Scientist: An arginine on one of the target's helices stands out at this site, among alanines and a few aromatic residues. The target is a Bacteroidota methylated-DNA--[protein]-cysteine S-methyltransferase, or possibly one domain of it, and the binder is a 70-residue miniprotein.

The target sequence is: MFSSCVPSPAGYFVAESDGKSLSRCYFSDTAPVGVSDPFTEQAAHWFRLYLTDPGTPLPHFELPAASDFSKLVWRALLRIPPGGSTTYLSLARQLGGNQYSRAVGAAVGANPLLVLIPCHRVIGSDGSLTGYAGGIHRKEWLLAHEGLISGVQPSLFPGS

The starting binder is: SKHYSYDPNDNESLLETLKAVAEESEEGKELLEEFQAFMADIGKFSAQEARAFFESLIADLEKVIARLEQ

Computed backbone of the complex, before any changes:
Amino acid sequence: MFSSCVPSPAGYFVAESDGKSLSRCYFSDTAPVGVSDPFTEQAAHWFRLYLTDPGTPLPHFELPAASDFSKLVWRALLRIPPGGSTTYLSLARQLGGNQYSRAVGAAVGANPLLVLIPCHRVIGSDGSLTGYAGGIHRKEWLLAHEGLISGVQPSLFPGS
Amino acid sequence: SKHYSYDPNDNESLLETLKAVAEESEEGKELLEEFQAFMADIGKFSAQEARAFFESLIADLEKVIARLEQ
């Protein structure tokens, strides 16, 4: 297992690889020690550029092994540009109807490649941030950095 | 008011309760539809996704039950 990390205002961005592809991207409060590979270095390089320009084009990467439904959801997320957003309900409608909204939430929460697969751009229909695998404060930071929200504030609306 | 009881570890018990709350509320109808769609496609999901789905569904079912039982 290989890793690279990048310090940021939201903590350390960590990219992990199995030697064949990226396997995990996540945030940590501590800097992990590890040996890098080309996949983790490419993700780290991208994230350093993203810190100064949220519009930096994504590197090529393979989606990690996952359920068919998760891959459908994650491919839909990859079409959302920085500064854009969608809702769980809107994604569900794209994928077959409102009855998939909760299943979409489960797939969004299972995202193994934080930031690269932009699950932070999915918000509640009422505008609430709801949740984020890296924590709500990091979701707020990412959205503010991308220009969707004007700064870090606690949500005034509980999840639905 | 009605009283609802179910076993969250038993899918048939959960389905029966979902059907009952669906008779009494739009939120209940939505939960039932979500459960039925998920179960019809269960093979497309991982165990982790299924756990997250049921935990979230049950949390919302409990909210619906609380409102119906008041």

How do they meet?

Colleague: That arginine is the target's R102, and the binder surrounds it with E34 from helix 2 and F53, S56, L57 and D60 from helix 3. The loop between those helices reaches the target's S67, F69, Y100 and A103. Every structure and binding change here is a computational prediction, not an observation.

Scientist: What happens with A to R at position 52 and L to W at position 57 of the binder?

Colleague: Binding is predicted to stay about the same. In helix 3, R52 keeps alanine's contact with the target's A106, reaches A110 and G109, and hydrogen bonds to the G109 backbone. W57 rests against R102 as leucine does. Elsewhere, E34 and S56 each lose part of their hold on R102, so gains and losses may cancel. The starting design remains the parent, the best so far, on which each new design builds.

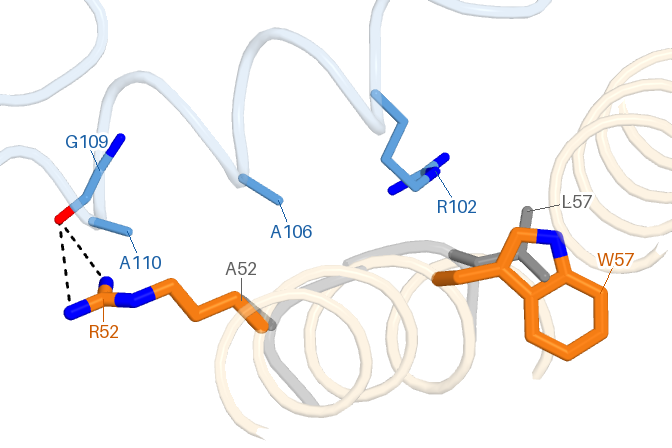
A to R at position 52 and L to W at position 57, with old side chains gray, new ones orange, and the target's R102, A106, G109 and A110 blue. Only one of the repeated predictions is pictured each time, with dashes for its possible hydrogen bonds; the text follows the consensus of the predictions, so the two can differ.

Scientist: And E to N at position 33?

Colleague: Predicted binding is essentially unchanged, so the parent stays. Either side chain in helix 2 only grazes the target's Q99. The binder's E34 loses its hydrogen bond to the R102 backbone and A37 loses contact with Y100, apparently at little cost.

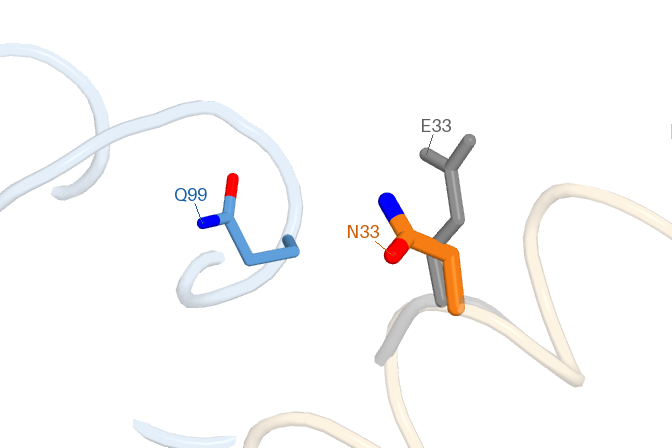
E to N at position 33, beside the target's Q99.

Scientist: What about L to F at position 31?

Colleague: This is predicted to strengthen binding, and it becomes the parent. Both residues in helix 2 merely brush the target's R102, and E34 again loses its bond to that backbone, so the contacts don't explain the gain.

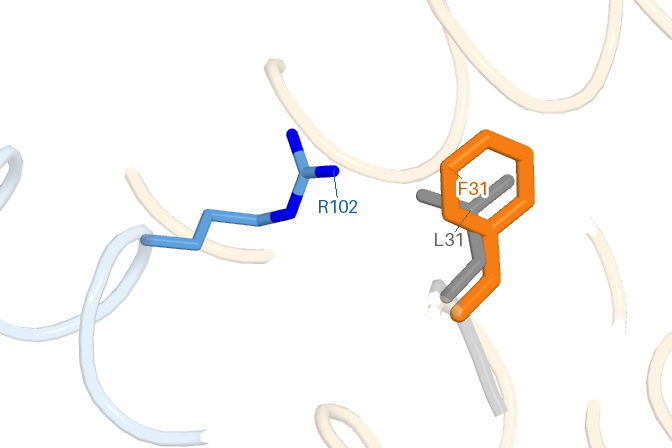
L to F at position 31, near the target's R102.

Scientist: How does I to P at position 42 fare?

Colleague: The design is predicted to bind more tightly, and P42 is carried forward. Neither loop residue has lasting contact with the target, but the neighbors shift. The binder's K44 now lies against F69, while F38 leaves A103 and D41 loses its hydrogen bond to Y100. Proline restricts the backbone and may favor a loop shape that suits the site.

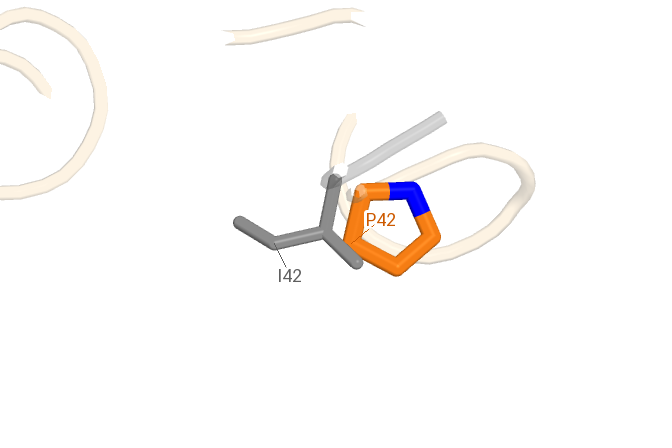
I to P at position 42, with no target residue close enough to draw.

Scientist: Suppose we take D to T at position 60.

Colleague: That is predicted to weaken binding greatly, so D60 stays. Aspartate in helix 3 forms a salt bridge with the target's R102, whereas neutral threonine offers only a hydrogen bond. The binder's F53 also loses contact with A103. The negative charge probably matters here.

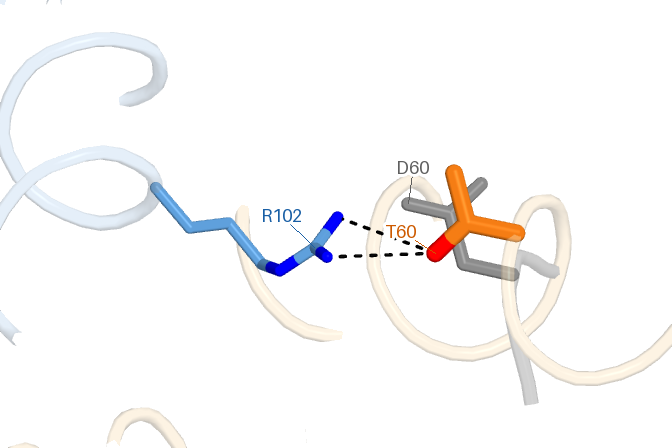
D to T at position 60, beside the target's R102.

Scientist: What does E to D at position 49 do?

Colleague: It is predicted to diminish binding and is dropped. Both acids hydrogen bond to the target's S67 and S70, but with aspartate the binder's A52 comes away from A106. Making the same bonds with a shorter side chain may pull helix 3 into a poorer position.

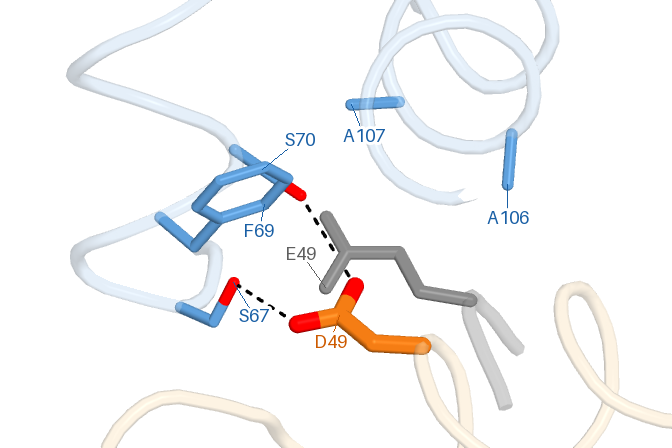
E to D at position 49, with the target's S67, F69, S70, A106 and A107.

Scientist: What about E to Q at position 16 together with K to M at position 44?

Colleague: The pair is predicted to boost binding, giving a new parent. Position 16, in helix 1, makes no persistent target contact either way. In the loop, M44 lies against the target's F69 as lysine does and adds a hydrogen bond between their backbones. An uncharged, flexible side chain plausibly suits that aromatic ring, though neither substitution can take the credit alone.

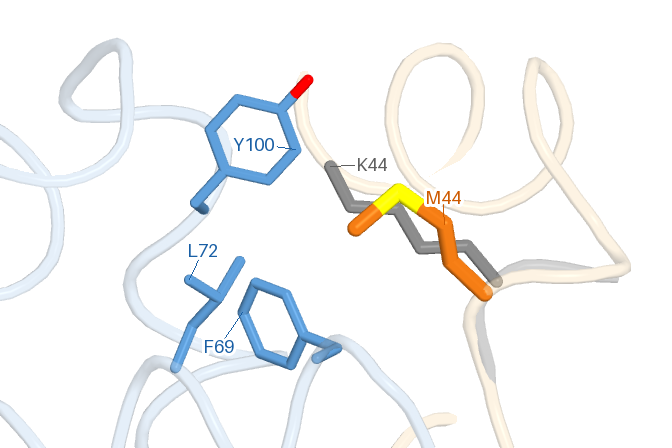
K to M at position 44, with the target's F69, L72 and Y100.

Scientist: And L to I at position 57?

Colleague: This design is predicted to bind far more weakly, so leucine remains. Isoleucine still touches the target's R102, but the binder's M44 loses its backbone bond with F69. Size alone seems an unlikely cause, since tryptophan is tolerated alongside R52. Branching next to the backbone may suit this helix poorly.

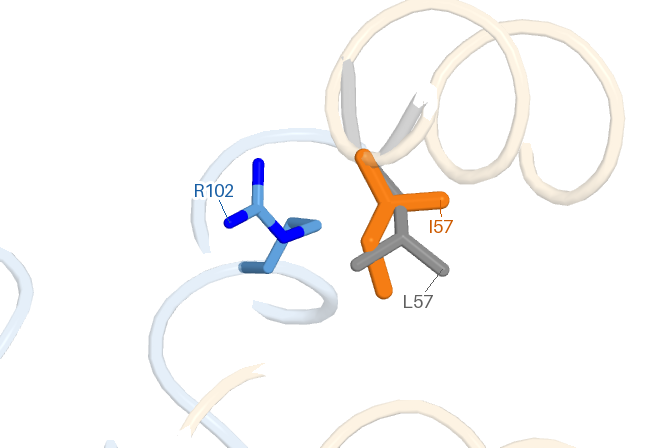
L to I at position 57, against the target's R102.

Scientist: What comes of Q to E at position 48?

Colleague: It is predicted to diminish binding sharply and is not kept. Glutamine in helix 3 just skims the target's A110, glutamate has no steady contact, and the backbone bond between M44 and F69 disappears. Such small changes hardly explain so large a drop, though a new charge beside a nonpolar patch may be unfavorable.

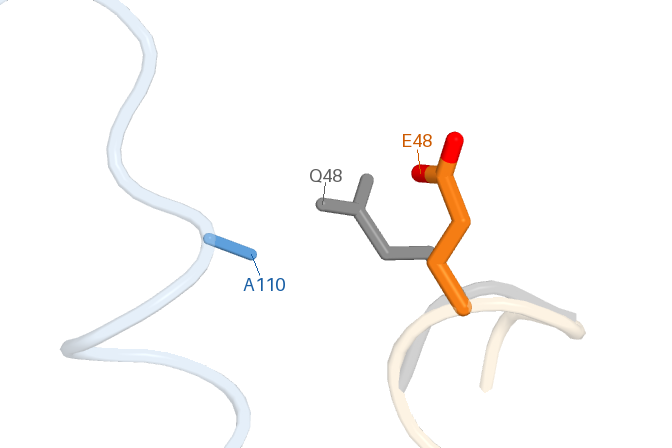
Q to E at position 48, near the target's A110.

Scientist: How about E to D at position 33 with E to R at position 34?

Colleague: Together they are predicted to weaken binding severely, and the parent stands. The variant has no reliable placement on the target, so its contacts are unknown. In the parent, E33 hardly meets the target's Q99, while E34 lies along Q99 and R102 and forms a salt bridge with the arginine. Reversing that charge could repel R102, but no design separates the two substitutions.

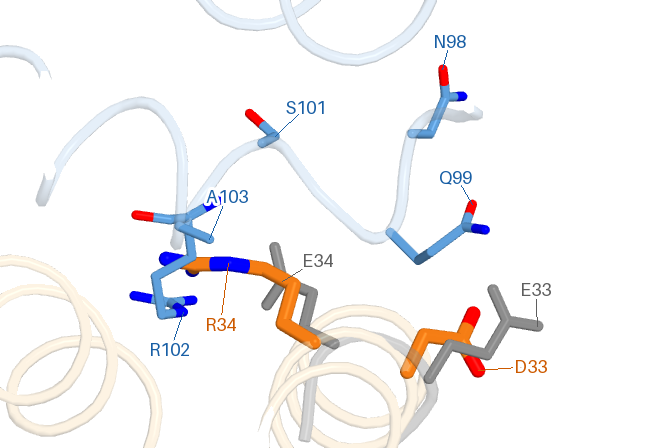
E to D at position 33 and E to R at position 34, laid onto the parent's pose, with the target's N98, Q99, S101, R102 and A103.

Scientist: What about A to L at position 37?

Colleague: The design is predicted to bind much more weakly, and its position on the target is also uncertain. In the parent, this helix 2 alanine sits against the target's Q99 and Y100. There may be no room for leucine, and A37 is retained.

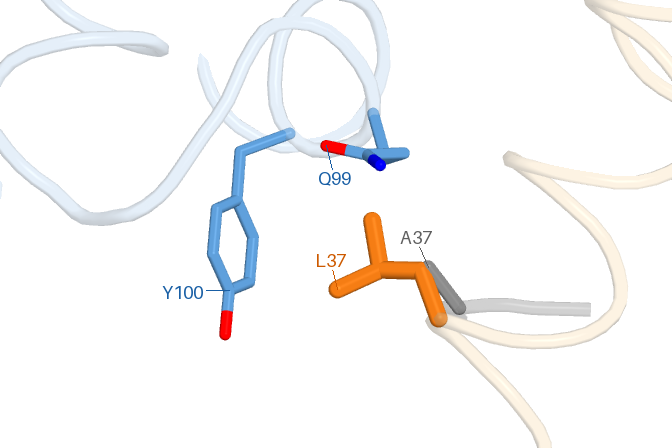
A to L at position 37, with the target's Q99 and Y100.

Scientist: And S to G at position 56?

Colleague: That is predicted to diminish binding substantially, so serine stays. S56 nestles against the target's R102 and hydrogen bonds to it through both side chain and backbone. Glycine keeps only the backbone bond, and the binder's A52 loses A106. The missing hydroxyl probably costs something, and glycine may also loosen helix 3.

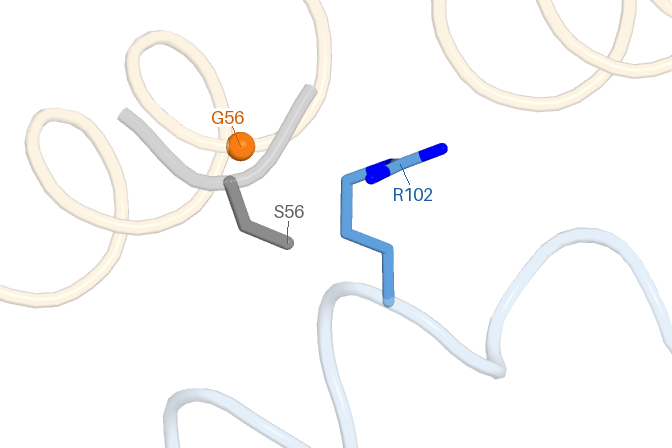
S to G at position 56, beside the target's R102.

Scientist: How does M to I at position 44 compare?

Colleague: It is predicted to weaken binding, and M44 is kept. Methionine has side-chain contact and a backbone bond with the target's F69, while isoleucine only brushes S67, D68 and F69. Lysine also reaches F69, which suggests that a long, unbranched side chain matters more than being hydrophobic.

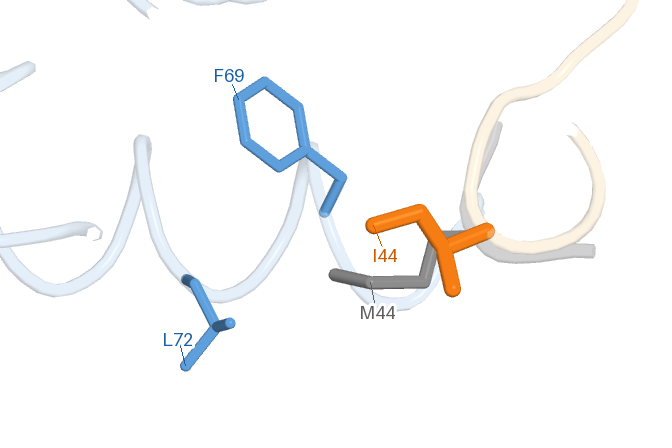
M to I at position 44, with the target's F69 and L72.

Scientist: What about N to D at position 9?

Colleague: Binding is predicted to hold roughly level, and the parent is unchanged. Neither residue in this loop engages the target steadily, which fits the lack of effect.

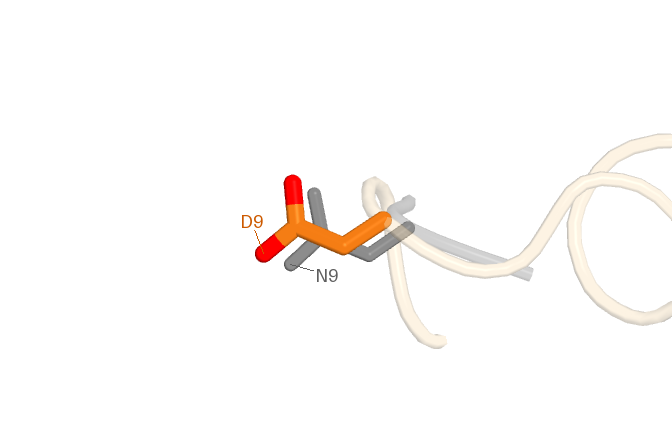
N to D at position 9, with no target residue near enough to draw.

Scientist: And L to E at position 57?

Colleague: The design is predicted to bind far more weakly and is set aside. Glutamate keeps leucine's contact with the target's R102 and even adds a salt bridge, while the binder's M44 gains contact with Y100 and loses its backbone bond with F69. With E34 and D60 already around R102, another acid may crowd like charges and sacrifice useful nonpolar surface.

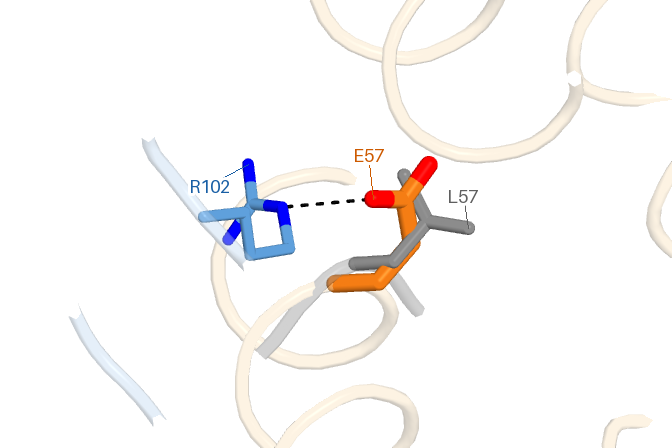
L to E at position 57, against the target's R102.

Scientist: What does F to L at position 45 give?

Colleague: It is predicted to boost binding greatly and becomes the parent. Both loop residues contact the target's F69 and A103, but with leucine the binder's M44 reaches Y100 and E49 meets A110. The smaller side chain may let the surfaces settle together better. The M44 backbone bond with F69, the E49 bond to S67 and the A52 contact with A106 all go, so none looks essential in itself.

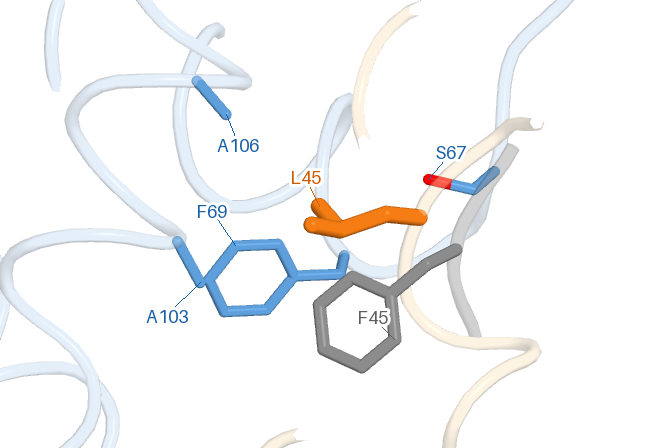
F to L at position 45, with the target's S67, F69, A103 and A106.

Scientist: Which design is best overall?

Colleague: That one, which carries Q16, F31, P42, M44 and L45. It is predicted to bind far more tightly than the start, with a confidently modelled interface.

Its sequence is: SKHYSYDPNDNESLLQTLKAVAEESEEGKEFLEEFQAFMADPGMLSAQEARAFFESLIADLEKVIARLEQ

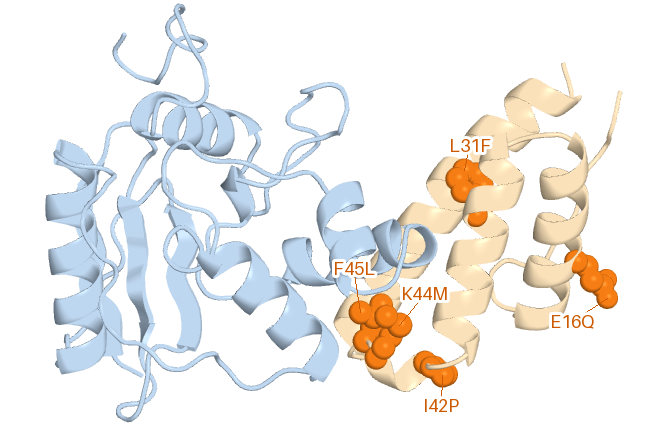
The whole final complex, with the target pale blue, the binder pale orange, and side chains that differ from the start as orange spheres.

Scientist: So what does this target want from a binder?

Colleague: Around the target's R102, the predictions favor acids at binder positions 34 and 60, serine at 56, and nonpolar contact from F53 and L57. At the patch formed by the target's F69, Y100 and A103, they favor long, flexible M44 and compact L45, with proline at 42 perhaps shaping the loop. Position 49 does better with glutamate's reach toward S70, position 37 with a small residue beside Q99, and position 31 with phenylalanine, for unclear reasons.

They disfavor isoleucine at 44 or 57, glutamate at 48 or 57, glycine at 56, bulk at 37, loss of charge at 60 and probably charge reversal at 34. An extra hydrogen bond or salt bridge does not by itself improve predicted binding, and the fit of the whole side chain seems to count for more.